Single substitutions in a nanobody directed at a Mesobacillus zeae carrier domain

The target, from a carrier domain-containing protein of Mesobacillus zeae: MDFDIPAGGLYLDTKLKDIDISVLKDVISSFSQDYKPRNDISMNDHLVDDLGIDSIALISLVISLEDHFHINITDDMMVPENFETVSSVSIMINTLLERLHG

The starting nanobody (VHH), which served as the binder: QVQLVESGGGLVQAGGSLRLSCAASGNISRMYIMGWYRQTPGSQRELVATIWGWRSSTAGNTNYVDSVKGRFTISGDNAKNTVYLQMSSLKPEDTAVYYCNLVFLNRALRRPYDYWGQGTQVTVSS

Folding the sequences together gives this model.
Amino acid sequence: MDFDIPAGGLYLDTKLKDIDISVLKDVISSFSQDYKPRNDISMNDHLVDDLGIDSIALISLVISLEDHFHINITDDMMVPENFETVSSVSIMINTLLERLHG
Amino acid sequence: QVQLVESGGGLVQAGGSLRLSCAASGNISRMYIMGWYRQTPGSQRELVATIWGWRSSTAGNTNYVDSVKGRFTISGDNAKNTVYLQMSSLKPEDTAVYYCNLVFLNRALRRPYDYWGQGTQVTVSS
Repeated sequence: MDFDIPAGGLYLDTKLKDIDISVLKDVISSFSQDYKPRNDISMNDHLVDDLGIDSIALISLVISLEDHFHINITDDMMVPENFETVSSVSIMINTLLERLHG
Repeated sequence: QVQLVESGGGLVQAGGSLRLSCAASGNISRMYIMGWYRQTPGSQRELVATIWGWRSSTAGNTNYVDSVKGRFTISGDNAKNTVYLQMSSLKPEDTAVYYCNLVFLNRALRRPYDYWGQGTQVTVSS
């Protein structure tokens, strides 16, 4: 029995609900200080303190996240807690994707 | 066009306090990150504190560099388009030119813009 197959049988792709963490890390990497490689980025890394993402890099990251994940990061989501760690960003993206598909 | 005007710098004794102000004029978006940076001669500009958007400063919308936590407070007044840096328990190592920075997203052009003030000198004597 394959628990990854959706119950309704309408979908052939079992990963519709999961964001690609490697894509997330690649996007974040491109805005990090000294271009830290994806493999050196942890989900618990702090965007500012560990990755050196300053204010202009963070706003550029917002644009890139919207493009790569096909989301709209609304003004109410633009708070420091949503951009604290790589994990925080992942959770925010999943929340926005659930709003789109719900 | 946005202009940033800093004020409030000056000479103060160690242990003293200063309040810096940064007033933004011109058309700004609803969403921005405003902050204070500081620089000494021969060094790179250092982030001090940021405040995000039009939210009140009591909503967890601020960040600080570790060296100023508990001593500096950033706050905003949306009605005046003004950000403040309350500096307390000042030390000689806080001596620097302090710059106000505003970063915002132009969603129509899909790119960030930043603006900088001219800087205000803070000098802390021992």

The site was largely helical. It offered a nonpolar surface made of target Ile56, Leu58, Ile59, Ile63, Met78, Val79, Pro80 and Phe83, together with Ser55 and the acidic Glu66, Asp67 and Asp75. All three of the binder's complementarity-determining regions (CDRs) reached it. Residues are numbered sequentially along each chain, without an antibody numbering scheme.

Every structure and every effect on binding described here was computed, and none was measured. Each step made one substitution in the template, the best design up to that point, and was compared with it.

The first step, W52I in CDR2, gave a poorer predicted binder. The binder's Trp52 had rested against target Leu58, Met78, Val79, Pro80 and Phe83, and with isoleucine the complex could not be modelled reliably. A small branched side chain probably could not cover the patch spanned by the broad indole ring.

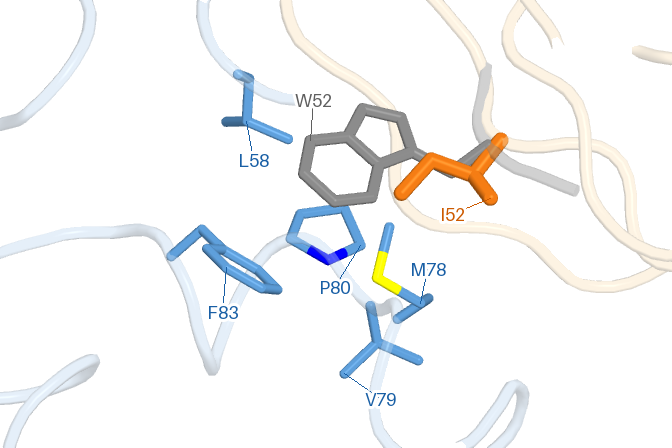
W52I laid onto the template's pose near target Leu58, Met78, Val79, Pro80 and Phe83, with the old side chain gray, the new one orange and target residues blue. Each close-up shows one of several predicted models, with close polar atoms joined by dashes; a bond that most other predictions lack is treated as absent in the text.

I33L, in CDR1, was inferior by the score. Ile33 had lain against target Ser55 and Ile59, whereas leucine reached only Ser55. Binder Val103 also lost Ser55, although binder Asn61 gained target Pro80. The two isomers differ in where they branch, so shape seemed to matter here as well as hydrophobicity.

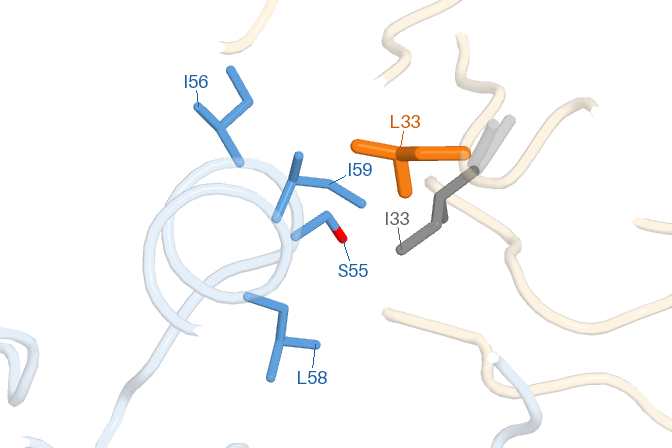
I33L with target Ser55, Ile56, Leu58 and Ile59.

With P112L in CDR3, the nanobody was expected to be a far weaker binder. Pro112 had sat on target Ile56 and Ile59, and the variant had no dependable placement. Proline is compact and restricts the backbone, so leucine may have crowded the helix or loosened the loop.

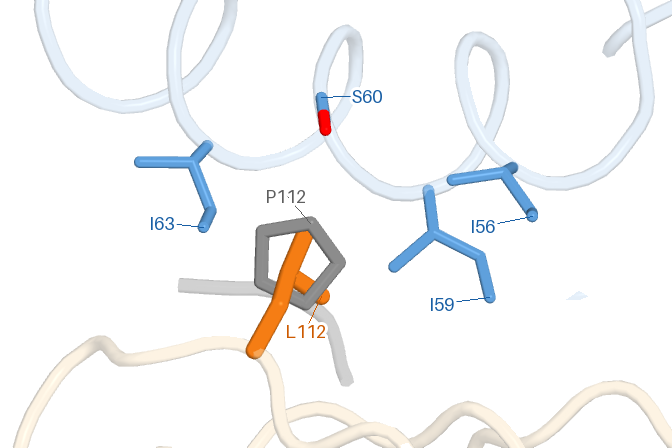
P112L with target Ile56, Ile59, Ser60 and Ile63.

R110G, also in CDR3, produced a poorer predicted binder. Arg110 had formed a salt bridge with target Asp67, and without it the modelled arrangement was uncertain. Glycine both removes the charge and frees the backbone, and either could have been responsible.

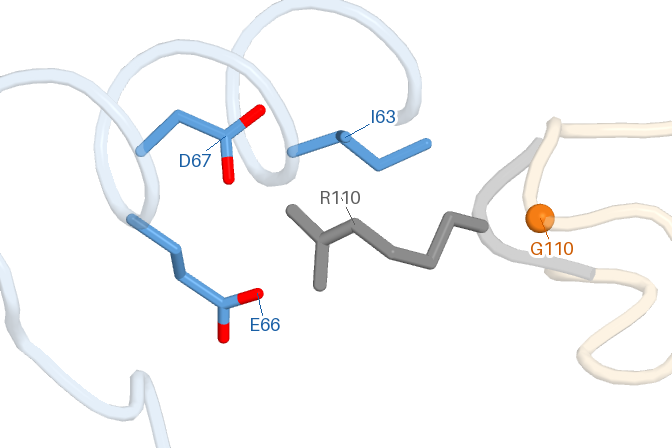
R110G laid onto the template's pose, with target Ile63, Glu66 and Asp67.

R107L left the score about level, and the template stayed. In CDR3, Arg107 had made a salt bridge with target Glu66 and a hydrogen bond to the backbone of target Ile73. Leucine made no lasting contact, but binder Arg110 picked up Glu66, which may have compensated.

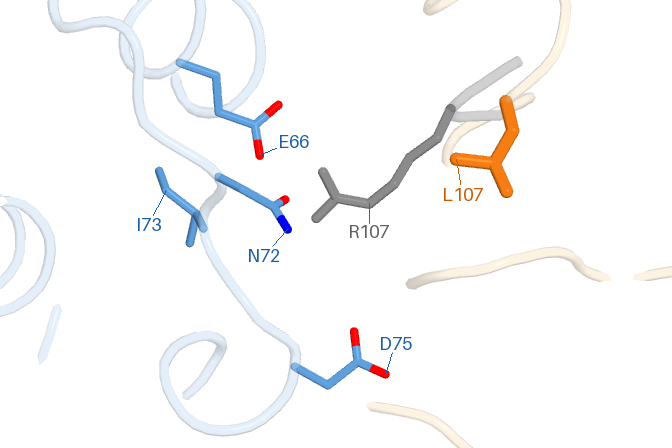
R107L with target Glu66, Asn72, Ile73 and Asp75.

The CDR1 substitution R30Y was neither a better nor a poorer predicted binder, and it was not kept. Arg30 had paired with target Asp75, while tyrosine found no steady partner. That salt bridge apparently contributed little, as is common for charge pairs exposed to water.

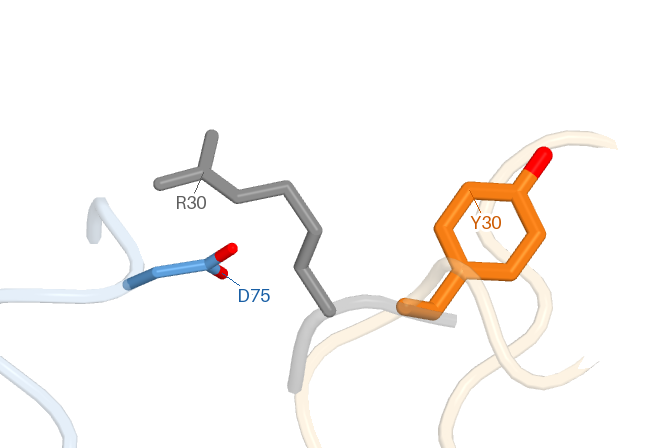
R30Y with target Asp75.

I33Y was expected to be a weaker binder. Tyrosine retained the isoleucine's contacts with target Ser55 and Ile59 and added Ile56, but binder Trp52 lost target Val79. The ring may have disturbed its neighbor's fit. Taken with the leucine variant, this suggested a space well matched to isoleucine.

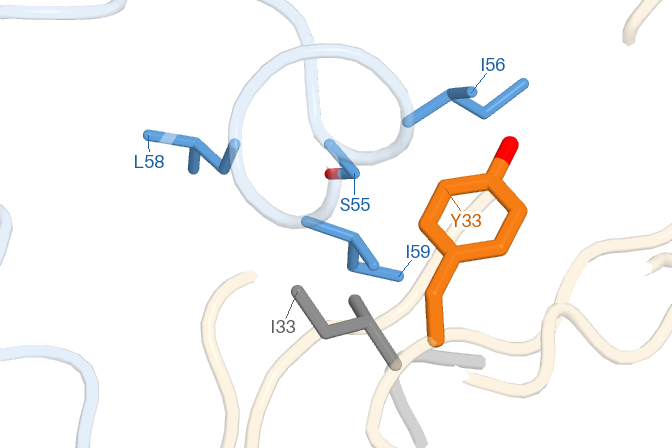
I33Y with target Ser55, Ile56, Leu58 and Ile59.

W54F, in CDR2, gave a better predicted binder and became the template. Trp54 had not consistently touched the target, whereas the smaller phenylalanine settled against target Asp75. A phenyl ring is not an obvious partner for a carboxylate, so shedding the bulky indole may have mattered more than the new contact.

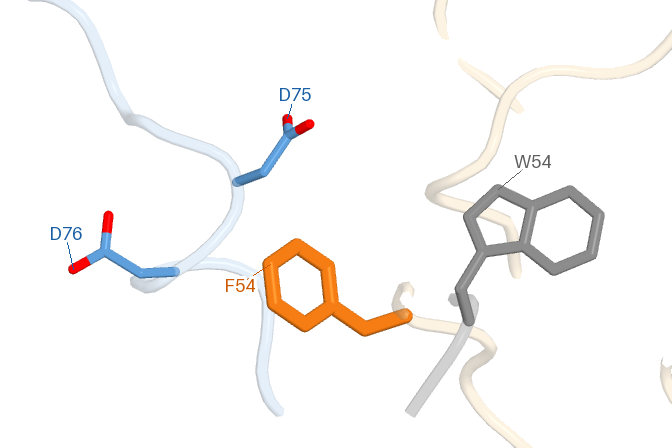
W54F with target Asp75 and Asp76.

V103Q, in CDR3, was far inferior by the score. Val103 had nestled against target Ser55, Ile56 and Ile59. Glutamine still touched the first two and hydrogen-bonded to Ser55 and the Ile56 backbone, but it lost Ile59. Framework contacts also disappeared: binder Tyr37 released target Asp54 and the Ser55 backbone, and binder Gln44 released target Gln33. The new hydrogen bonds apparently could not repay the cost of placing a longer, polar side chain on a nonpolar surface.

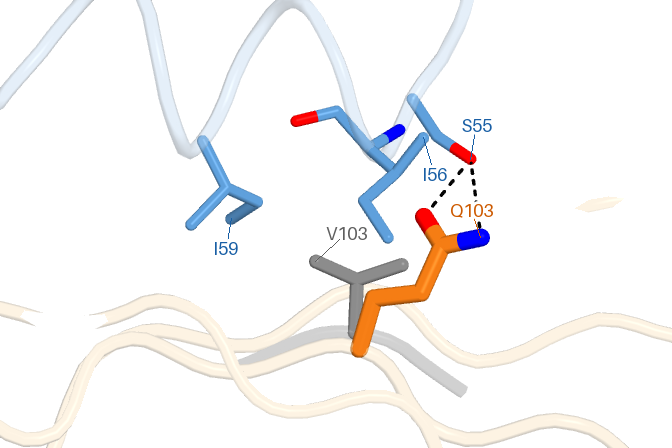
V103Q with target Ser55, Ile56 and Ile59.

A poorer predicted binder came from L105T in CDR3. Threonine touched target Ile59 and Ile63 as leucine had, and binder Arg30 regained a salt bridge with target Asp75, but the same Tyr37 and Gln44 contacts were lost. Being shorter and partly polar, threonine probably covered the two isoleucines less well.

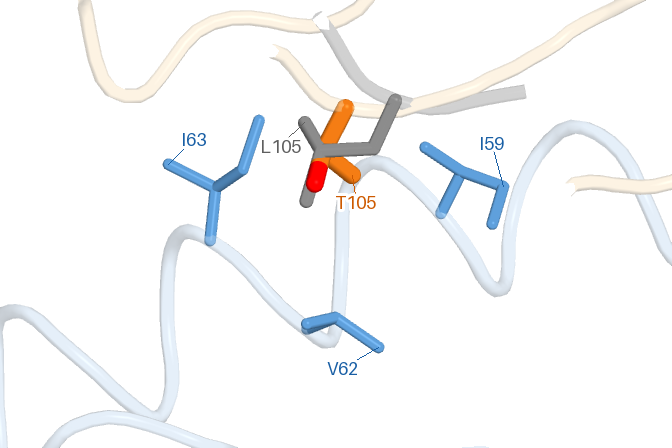
L105T with target Ile59, Val62 and Ile63.

F54N scored much like the template, which kept its phenylalanine. Asparagine gave up the contact with target Asp75 and made no steady replacement. This supported the idea that the earlier gain at binder position 54 came from removing tryptophan.

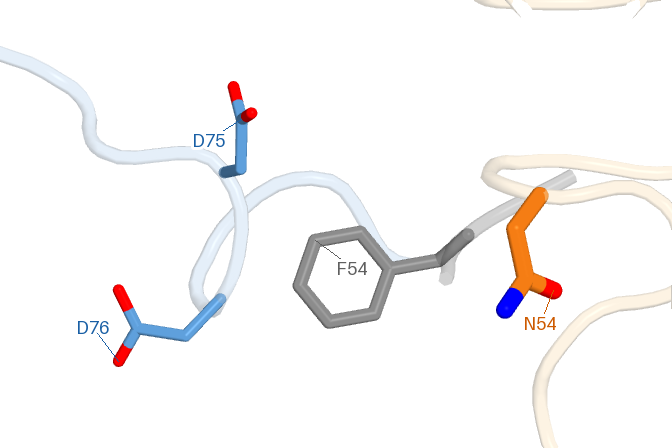
F54N with target Asp75 and Asp76.

The W52L variant was expected to be a weaker binder. Leucine touched only target Ser55, abandoning the patch that tryptophan had covered, and the nanobody shifted. Binder Met31 now reached target Ile59 and Phe83 and binder Arg30 leaned on target Asp75, while the Tyr37 and Gln44 contacts were again lost. Both aliphatic replacements thus pointed to a need for the large ring.

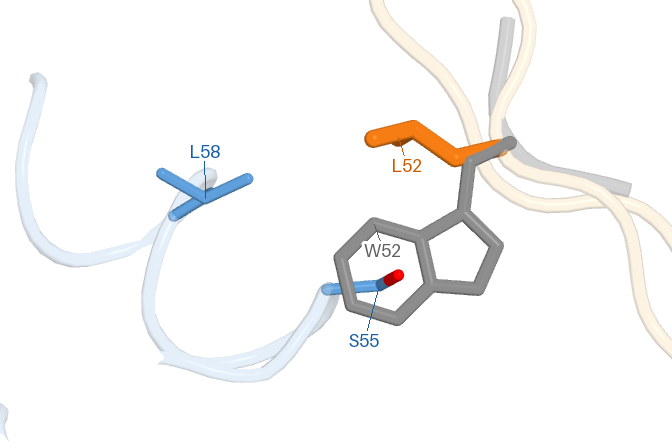
W52L with target Ser55 and Leu58, the old binder laid onto the new pose.

P112F made a far poorer predicted binder. In place of proline's fit against target Ile56 and Ile59, there was no trustworthy model of the complex. Like leucine, phenylalanine is larger and lacks proline's backbone constraint, so lack of room and loss of loop shape both remained plausible.

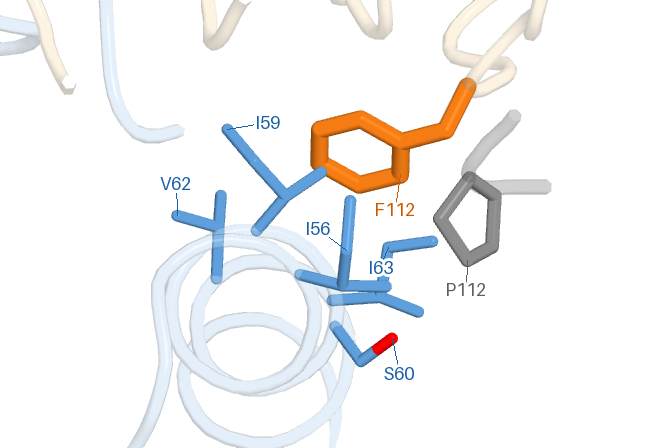
P112F with target Ile56, Ile59, Ser60, Val62 and Ile63.

D114A, near the end of CDR3, was superior by the score and was carried forward. Both aspartate and alanine touched target Ile56. In the variant, binder Trp116 also reached Ile56 and binder Leu47 met target Asp54, although binder Pro112 lost Ile56. Removing a carboxylate from beside a nonpolar side chain probably eased burial, and it also took a negative charge away from an acidic target.

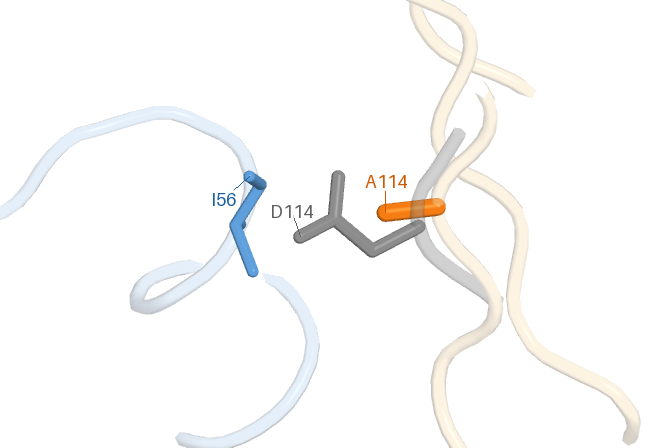
D114A with target Ile56.

With M31S in CDR1, the design was expected to be a stronger binder, and it became the new template. Met31 had lain against target Asp75 and Met78, whereas serine only grazed Asp75. Binder Arg107 also lost a hydrogen bond to target Asn72. The contacts did not explain the gain, though a small polar residue may be easier to accommodate beside the aspartate.

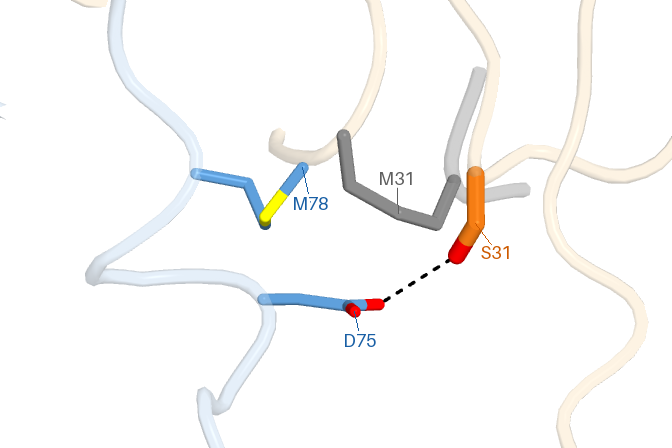
M31S with target Asp75 and Met78.

M34V, in CDR1, was inferior by the score. Neither residue had a steady target contact, but binder Tyr37 lost a hydrogen bond to target Asp54. This position usually faces the nanobody's core, so the effect may have come through the support of the loop.

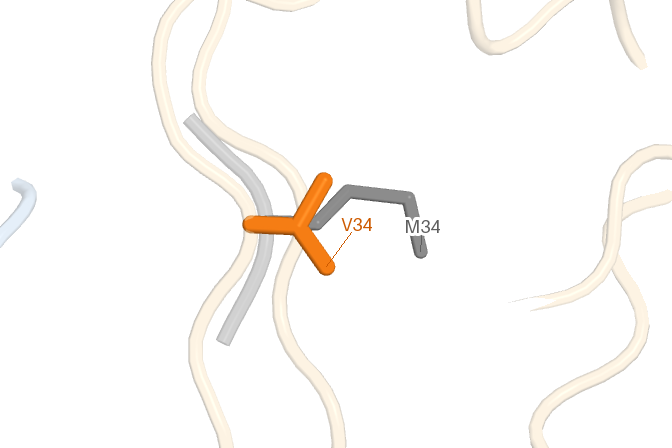
M34V, with no target residue close enough to be drawn.

Y113A, in CDR3, made little difference to predicted binding and was set aside. Neither tyrosine nor alanine held on to the target. Hydrogen bonds from binder Tyr37 to target Asp54 and from binder Gln44 to target Gln33 disappeared, suggesting that these two were not decisive.

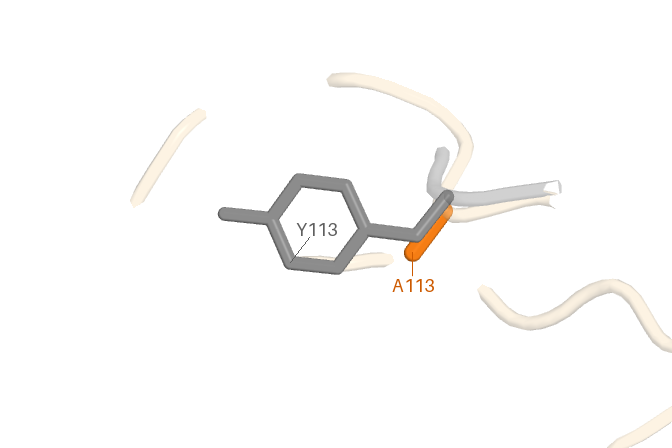
Y113A, with no target residue close enough to be drawn.

R107Y was expected to be a far weaker binder. Arginine's links to target Glu66 and the Ile73 backbone gave way to a complex that could not be placed with confidence. Since leucine had been tolerated in an earlier template, loss of charge alone seemed insufficient, and the rigid ring may have fitted badly.

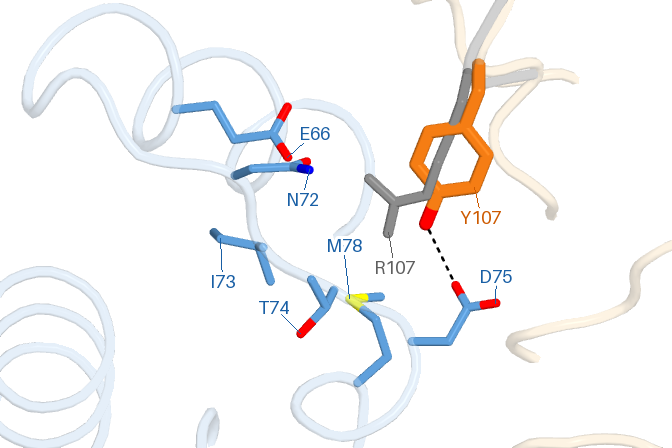
R107Y with target Glu66, Asn72, Ile73, Thr74, Asp75 and Met78.

R111S, in CDR3, gave a poorer predicted binder. Arginine and serine both only brushed target Ile63. Elsewhere, binder Ile33, Gln44 and Leu47 lost target Ile59, Gln33 and Val48, respectively. Binder Asn63 and Pro112 gained target Val48 and Ile56, and binder Lys69 formed a salt bridge with target Asp49. These scattered changes offered no clear cause, though reduced positive charge may have contributed.

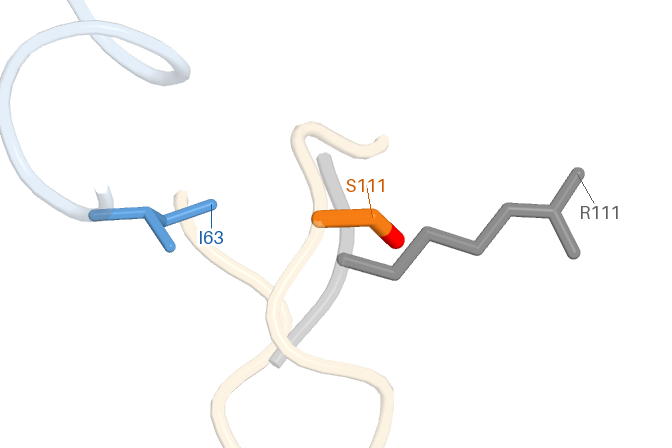
R111S with target Ile63.

The best design overall carried M31S/W54F/D114A. It was a far better predicted binder than the starting nanobody, and its interface was modelled with confidence.

Its sequence was: QVQLVESGGGLVQAGGSLRLSCAASGNISRSYIMGWYRQTPGSQRELVATIWGFRSSTAGNTNYVDSVKGRFTISGDNAKNTVYLQMSSLKPEDTAVYYCNLVFLNRALRRPYAYWGQGTQVTVSS

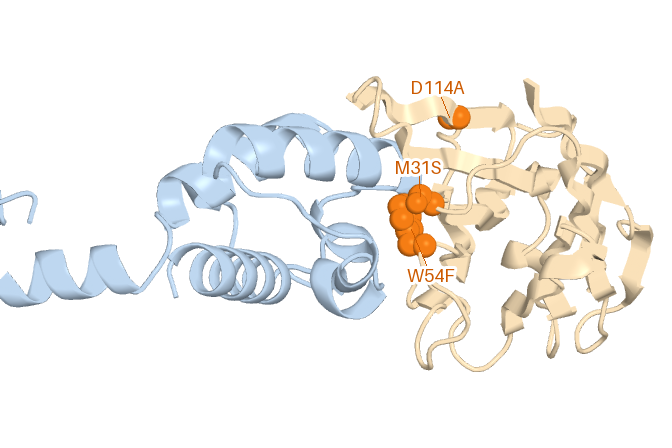
The final complex, with the target pale blue, the binder pale orange and the side chains that differ from the start as orange spheres.

For this target, the predictions favored a close nonpolar fit. Binder Trp52 covered the patch around target Leu58, Met78 and Phe83, while binder Ile33, Val103, Leu105 and Pro112 lined the helix bearing target Ile56, Ile59 and Ile63. They favored a large aromatic ring at binder position 52, branched aliphatic side chains at 33, 103 and 105, and proline at 112. Around that core they preferred alanine to aspartate at 114, serine to methionine at 31, and something smaller than tryptophan at 54. Binder Arg110, facing target Asp67, was worth keeping, as were Arg111 and Met34 despite little direct contact, whereas the salt bridges of Arg30 and Arg107 appeared dispensable. The changes to avoid, by these predictions, were polar side chains at 103 or 105, a smaller aliphatic residue at 52, bulk at 112, and tyrosine at 33 or 107.